# Mutating a minibinder against a GntR family regulator

The target is a DNA-binding GntR family transcriptional regulator.

Target sequence: MSVTGLEPLPARDERRDQPEPLMQSLHGEVLERLRDFIVEGNLSPGARVPERLLCERFGISRTPLREALKVLAFEGLIDLLPNRGARVRRIGERELTELFDVMGGLEALAGRLACEKISEEAFAALERLHHEMYGHYLRRDLHGYFACNQAIHDAIVAAADNEPLRTTYANFAGRLRRTRYAANLDDDRDRWSEAMREHEEMLDALRRRAGSEMSDILFRHLRNKHRAAAKREGQADENGVEEAVTA

Starting binder: SFNLSEAERETLRRFKDVLGIPADADFSNLPRDDKELLLRQLRRFARRYAPGSQNLIRFFESELYKR

Modelled complex:
């Protein structure tokens, strides 16, 4: 009898493959739900993460919750201290400025590379997302607007076709997304209108494959986001409540 | 009134669908800045999917400012 086996190794098929893919899928679902819960501002900065309550709310045991919390701590969304539990990480003004500076550079590079590489199909998809975003703006649908805005920037980063860029961007975007504090914005039509014009400039530069122009537009776009976020955070500090600012 | 070609009507229908605008939408309560935004978006949409559709643009402009 050969040790390589005349028959397929059953342990490879049923026992190992199925439980491992299922466990990864379950952990991924818990992680995404918990991340969204924190990013949407359901816990105040500095607040304890109520692990028992979250287990009940999400219908999960403590093990997958703790694994998700470790990942969120690595992502910079929470502070996880031995014997002291987890707390929502508070981001100060200096760190916010530094995050926006880095994100501005990452998006500028992504835009330059996307101008070189984007397919006609991907460009058409970006145009459709842009129109959908405008539809949400007209309906005052904050969640739809920001979902489309994020999808547009993710698509630009994807079109850059650079894995180190994508993974670095994803990490910093996650940290920056939390600083938006998931509260709904009051109607700030000046900033939304400005952001939409900036997005129009992006599409025009991308269509012409004008990489240097695209880079400058994206860097300025992120600087304008920072200016808006800093203004809202300063107002929240005076009132003791941080506001989410996005565009 | 304007006579839109079949292609222009389809382009407008697709534009409204992508933006989530009902086919029979009433624009009378839309602020002027939002009307200008919509016109700008239609011009961009038409440039890609219906180049040379100036009649489409004028038609939609008349609908936007119609009471």
């Amino acid at each position: 009898m050969s040790v390589t086996g005349l028959e397929p190794l059953p342990a490879r098929d049923e026992r190992r493959d199925q439980p491992e893919p299922l466990m990864q899928s379950l952990h991924g679902e818990v992680l995404e739900r918990l991340r969204d819960f924190i990013v949407e501002g359901n816990l105040s900065p500095g607040a304890r993460v109520p692990e028992r309550l979250l287990c009940e709310r999400f219908g999960i045991s403590r093990t997958p919750l703790r694994e998700a919390l470790k990942v969120l701590a690595f992502e910079g969304l929470i502070d996880l201290l031995p014997n002291r539990g987890a707390r929502v990480r508070r981001i100060g003004e200096r760190e916010l400025t530094e995050l926006f500076d880095v994100m501005g550079g990452l998006e500028a590079l992504a835009g330059r590379l996307a101008c070189e590489k984007i397919s006609e199909e991907a460009f058409a998809a970006l145009e459709r997302l842009h129109h959908e975003m405008y539809g949400h703006y007209l309906r005052r649908d904050l969640h739809g607007y920001f979902a489309c805005n994020q999808a547009i920037h993710d698509a630009i980063v994807a079109a850059a076709d650079n894995e180190p860029l994508r993974t670095t961007y994803a990490n910093f975007a996650g940290r920056l997304r939390r600083t938006r504090y998931a509260a709904n914005l009051d109607d700030d039509r000046d900033r939304w209108s400005e952001a939409m014009r900036e997005h129009e400039e992006m599409l025009d530069a991308l269509r012409r494959r004008a990489g240097s122009e695209m880079s400058d537009i994206l860097f300025r776009h992120l600087r304008n986001k920072h200016r808006a976020a800093a203004k809202r955070e300063g107002q929240a500090d005076e009132n003791g409540v941080e506001e989410a600012v996005t565009a | 009134s304007f006579n839109l070609s079949e292609a222009e009507r389809e382009t407008l229908r697709r534009f409204k669908d992508v933006l989530g605008i009902p086919a029979d939408a009433d624009f009378s309560n839309l602020p002027r800045d939002d009307k200008e935004l919509l016109l700008r978006q239609l011009r961009r949409f038409a440039r890609r999917y219906a180049p040379g559709s100036q009649n489409l643009i004028r038609f939609f402009e008349s609908e936007l400012y119609k009471r």

Every structure and effect described here is computed by a predictive model, and none is measured.

## Variant 1: V18I, R32D, L37M

V18 sits in the binder's first helix, R32 and L37 in its second. The starting binder cannot be placed reliably, so their original contacts are unknown. Checked in silico, the trio looks like a big upgrade and becomes the working design.

I18 rests against target H131 and E132, M37 meets target Y134 and M196, and D32 has no lasting partner. Flexible methionine may fit its neighbors better than branched leucine, but the three mutations share the credit.

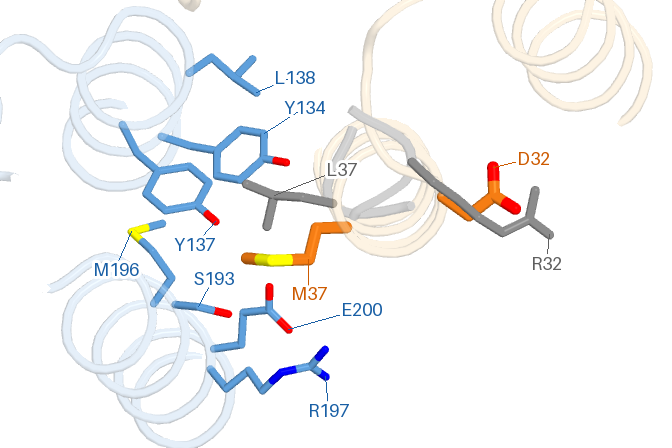
L37M and R32D with target Y134, L138 and M196, showing old side chains in gray, new ones in orange and target residues in blue. Dashes in these pictures mark polar contacts in a single prediction; the discussion ignores those that don't recur across predictions.

## Variant 2: R40Y

R40, in the binder's second helix, lies against target E200 and forms a salt bridge with it. What happens to predicted binding with tyrosine is that it drops sharply. The binder no longer has a dependable placement, probably because a neutral, rigid ring cannot replace the charge pair.

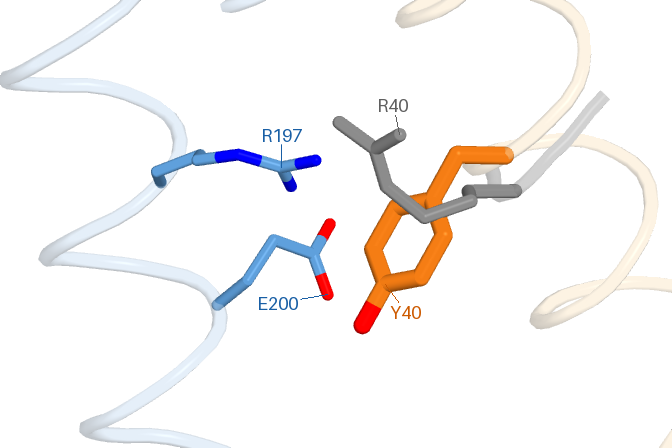
R40Y with target R197 and E200.

## Variant 3: R44P

One turn along, binder R44 touches target H131 and L203 and pairs with D204, close to the like-charged R207. Looking at R44P, the computed verdict is strongly unfavorable. No trustworthy complex emerges. Proline lacks a backbone hydrogen-bond donor and likely distorts the helix.

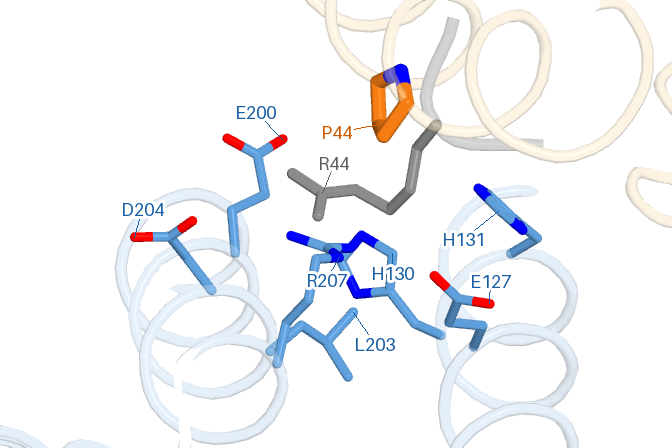
R44P with target H131, L203, D204 and R207.

## Variant 4: L19Q, R44N, R48W

Besides R44, this changes first-helix L19, which contacts target H131 and G135 and makes a backbone hydrogen bond to R139. It also replaces second-helix R48, which forms salt bridges with target E120 and E127 and leans on A124. In silico, the set looks like a major downgrade.

The binding mode becomes uncertain. Losing a nonpolar contact along with the salt bridges could account for that.

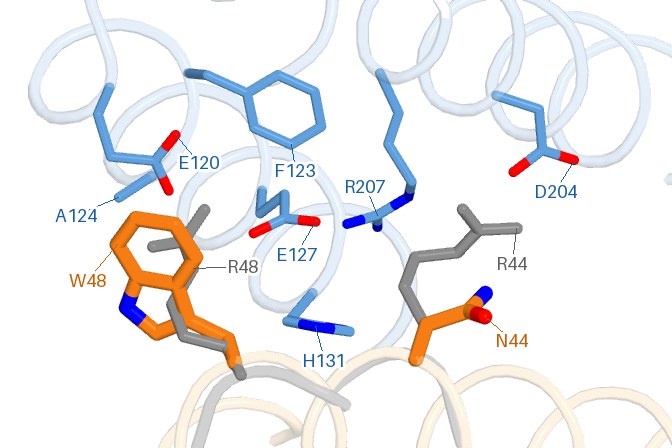
R44N and R48W, overlaid on the earlier pose, with target E120, E127 and D204.

## Variant 5: G20D, Q41N, R47L

The binder's loop residue G20 makes a backbone hydrogen bond to target R139. In the second helix, Q41 hydrogen-bonds to target H130 and E200 and touches Y134, while R47 lies against target R207. With these mutations, expected binding goes down steeply.

D20 gains a salt bridge to target R139, N41 keeps target H130 and Y134 but loses E200, and L47 only grazes target R207. Asparagine may be too short, or the loop may need glycine's flexibility. Either way, a new salt bridge does not guarantee a net gain.

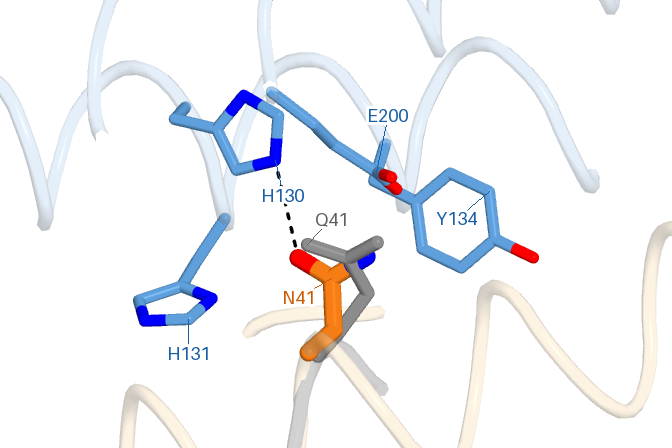
Q41N with target H130, Y134 and E200.

## Variant 6: I18V, L30P, R44M

Binder I18 contacts target H131 and E132, loop residue L30 brushes target L138, and R44 still pairs with target D204 near R207. For this combination the predicted verdict is favorable, and all three mutations enter the working design.

V18 keeps target H131, and P30 has no persistent contact. M44 settles against target H130, H131, E200 and L203, so an uncharged chain may fill this patch better while avoiding repulsion from R207. Elsewhere, binder P31 picks up target L138, and binder D34 loses its polar links to target Y134, Y137 and R189.

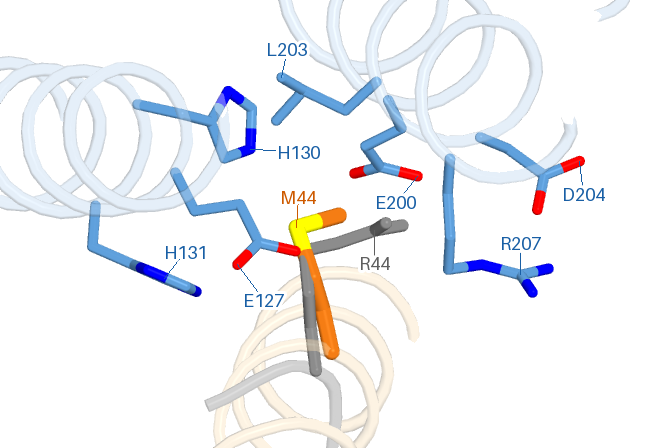
R44M with target H130, H131, E200 and L203.

## Variant 7: M37R, R40E, R47V

Binder M37 sits among target Y134, Y137, S193 and M196. R40 pairs with target E200 near R197, and R47 adjoins target R207. Checked computationally, this looks like a severe downgrade.

The model cannot settle on a complex. Plausibly, R37 brings charge into a largely nonpolar patch while E40 repels target E200.

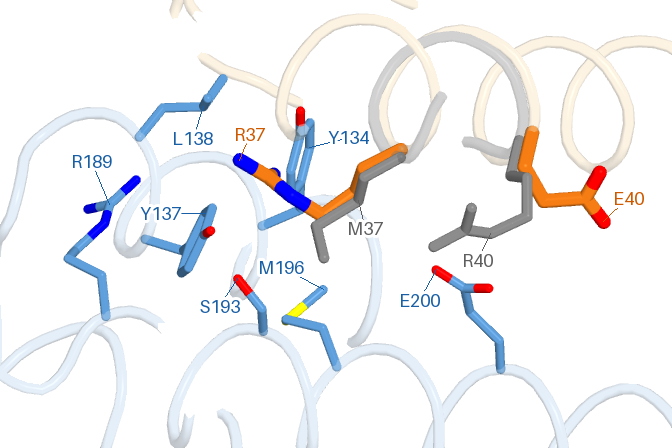
M37R and R40E, overlaid on the earlier pose, with target Y134, M196 and E200.

## Variant 8: F15H, L19H, Q41T

First-helix F15 skims target H131, and L19 contacts target H131, Y134 and R139. Binder Q41 hydrogen-bonds to target H130, H131 and E200 and rests on Y134. What happens to modelled binding is a large fall.

There is no reliable structure to inspect. Histidine is more polar than either residue it replaces, and threonine probably cannot reach glutamine's partners.

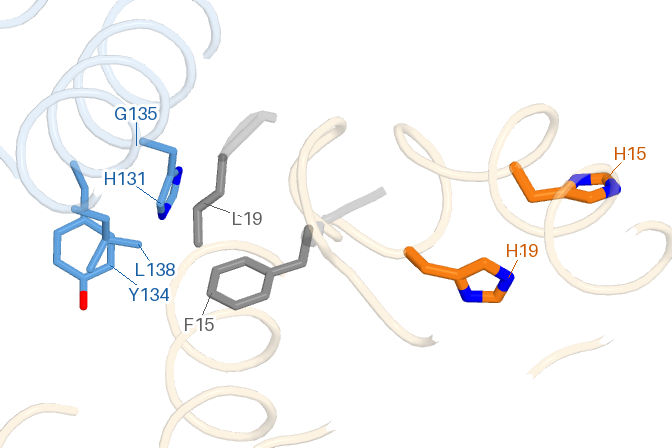
L19H and F15H, overlaid on the earlier pose, with target H131 and Y134.

## Variant 9: L19N, M37S, R47M

Binder L19 and M37 both include target Y134 among their contacts, while R47 lies beside target R207. Looking at these three mutations, the predicted verdict is very unfavorable. The binder's position becomes unclear, perhaps because small polar side chains at 19 and 37 leave the surface around that tyrosine poorly covered.

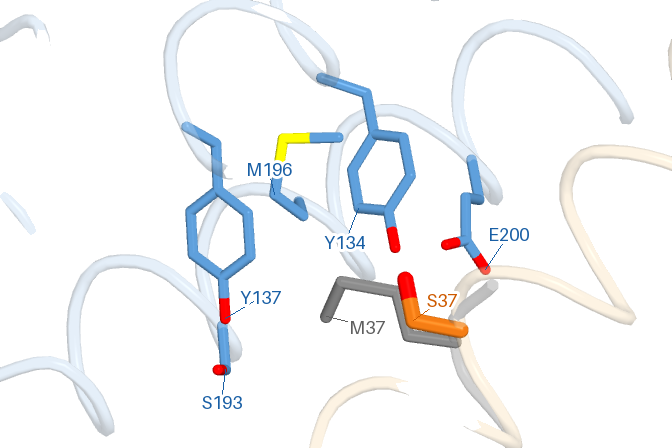
M37S, overlaid on the earlier pose, with target Y134, Y137, S193 and M196.

## Variant 10: V18R, M37G, M44Q

Binder V18 touches target H131, M37 covers the target's Y134/M196 patch, and M44 covers its H131/L203 patch. In silico, this looks like a large downgrade.

R18 reaches target R128 and H131, but G37 hardly meets target Y134, and Q44 makes only glancing contacts. Binder L19, P31 and Q41 also lose interactions. Removing both methionines likely loosens the interface.

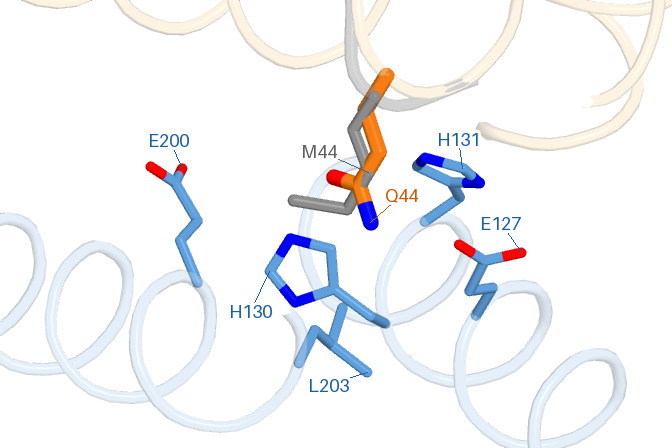
M44Q with target E127, H130, H131 and L203.

## Variant 11: D32L, R43K, M44R

Binder D32 now hydrogen-bonds to target Y134 and touches L138. Further along the helix, R43 has no regular partner, and M44 contacts target H130, H131, E200 and L203. Predicted binding roughly stays put, so the working design is unchanged.

Neither L32 nor K43 holds a contact. R44 keeps target H131 and L203 and regains the D204 salt bridge. Target Y137 trades its contact with binder M37 for a hydrogen bond with binder D34, so gains and losses may cancel.

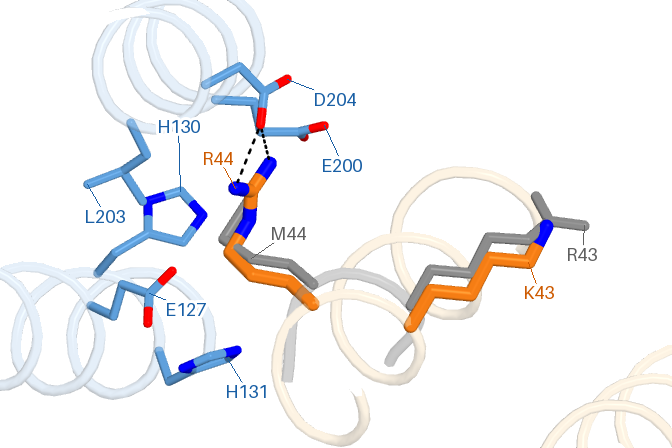
M44R and R43K with target H131, L203 and D204.

## Variant 12: M44R

Here binder M44, with those same neighbors, changes alone. The computed binding verdict is unfavorable.

R44 again pairs with target D204 but gives up H130 and E200. Binder D34 gains links to target Y137 and R189, while binder P31 loses target L138. This isolates methionine's advantage and suggests that its broader packing outweighs the salt bridge. It also implies that D32L or R43K compensated in variant 11, though the contacts don't show how.

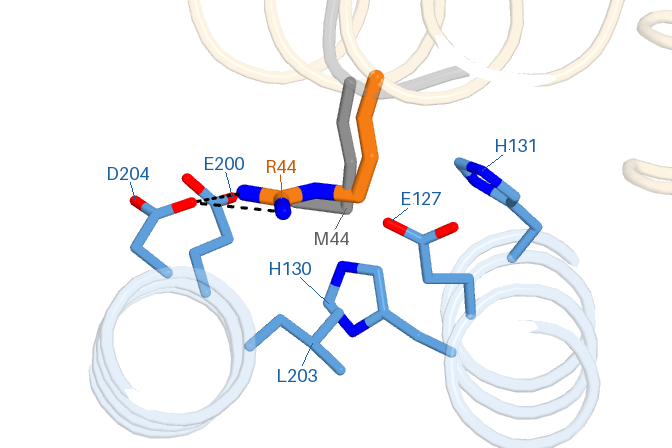
M44R with target H130, H131, E200 and D204.

## Variant 13: I21F

I21, in the loop after the binder's first helix, makes no consistent contact with the target. Checked in silico, phenylalanine looks like an upgrade and joins the working design.

F21 lies against target L138 and R139, presumably because the larger ring reaches the leucine and the arginine's hydrocarbon stem. Nearby, binder D34 replaces P31 against target L138. Binder Q41 now rests on target H131, and M37 loses target Y137.

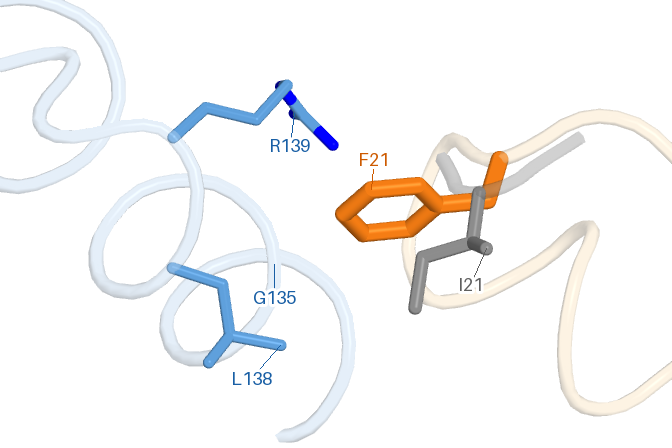
I21F with target G135, L138 and R139.

## Variant 14: L38F, Q41R, R48F

Second-helix L38 and Q41 both touch target Y134, with Q41 also hydrogen-bonding to target H130 and H131. Binder R48 pairs with target E120 and E127. What happens to expected binding is that it plunges.

No convincing arrangement is found. Larger residues may crowd target Y134, and phenylalanine cannot make the salt bridges.

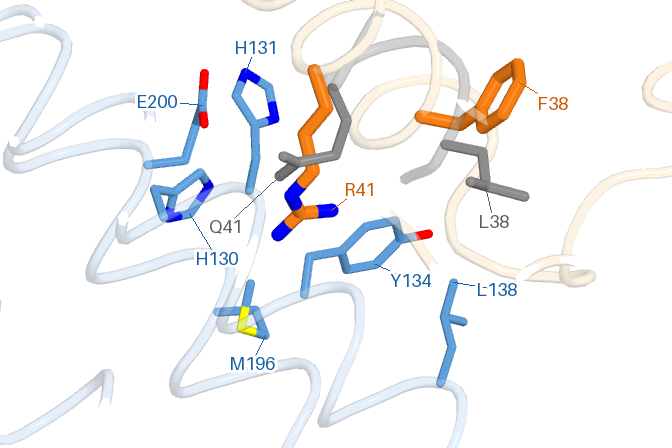
Q41R and L38F with target H130, H131 and Y134.

## Variant 15: L19H

Binder L19 nestles against target H131, Y134 and G135, with its backbone hydrogen bond to R139. Looking at L19H alone, the modelled verdict is strongly unfavorable.

H19 keeps target H131 and Y134 and even adds a hydrogen bond to H131, but loses G135 and R139. Contacts also shift along both binder helices. A flat, polar ring probably fits this spot less well than leucine.

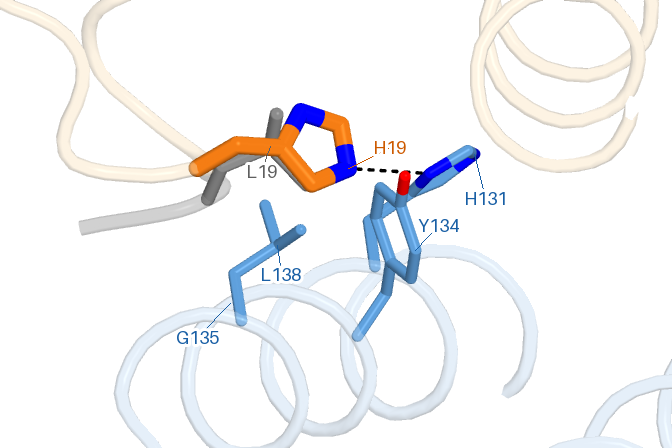
L19H with target H131, Y134 and G135.

## Variant 16: R48H

Binder R48 lies over target A124 and pairs with E120 and E127. In silico, histidine looks like a major downgrade.

H48 touches and hydrogen-bonds to target E127 only, and binder Q41 loses target H131. Histidine is shorter and mostly neutral, which suggests that this acidic site needs both reach and positive charge.

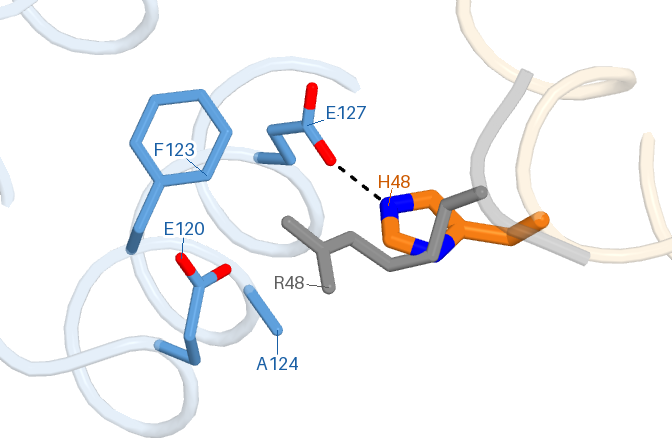
R48H with target E120, A124 and E127.

## Variant 17: V18R, F21V, D34L

Binder V18 contacts target R128 and H131, F21 covers target L138 and R139, and second-helix D34 also touches target L138. With these mutations, predicted binding goes far down.

The placement is too uncertain to give new contacts. R18 may repel target R128, and valine likely lacks phenylalanine's reach, but the individual effects cannot be separated.

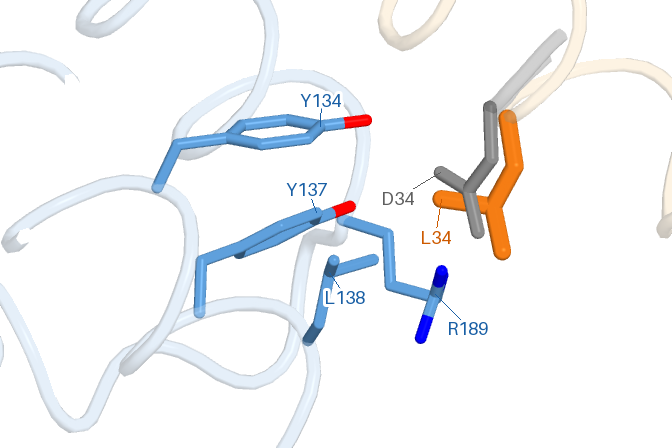
D34L with target Y134, Y137, L138 and R189.

## The final design and what the target wants

The best design is variant 13: SFNLSEAERETLRRFKDVLGFPADADFSNPPDDDKEMLLRQLRMFARRYAPGSQNLIRFFESELYKR

It carries I21F, L30P, R32D, L37M and R44M, with position 18 back at valine. It is predicted to bind far better than the start, with a confidently modelled interface.

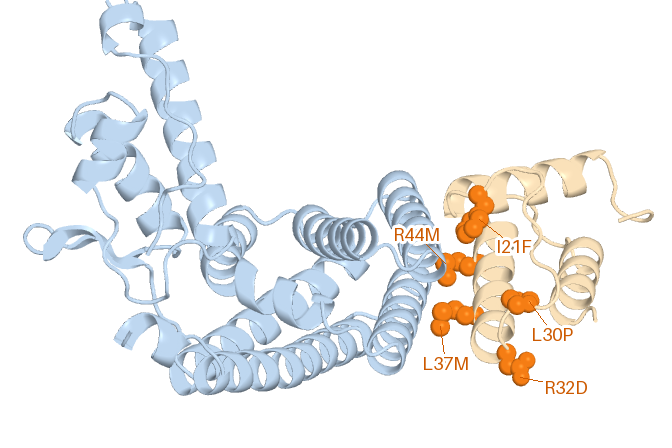
The whole final complex, with the target pale blue, the binder pale orange and side chains that differ from the start as orange spheres.

The predictions favor nonpolar coverage of the target helix running through H131, Y134 and L138. On the binder, that means leucine at 19, phenylalanine at 21, and methionines at 37 and 44 that also reach target M196 and L203, respectively. Single mutations support the choices at 19, 21 and 44, while the case for M37 rests on combined changes. Binder V18, L38 and F45 complete this surface.

They also favor long, positive side chains facing the target's glutamates: R40 for E200, and R48 for E120 and E127. Binder Q41 supplies hydrogen bonds to target H130 and H131, and binder positions 19 and 20 make backbone hydrogen bonds to target R139, although Q41 and G20 are never changed alone.

The predictions argue against proline at 44, polar replacements at 19, and losing the charge at 40 or 48. With less certainty, they also disfavor small or charged residues at 37. An added hydrogen bond or salt bridge tends not to pay here when it costs existing packing.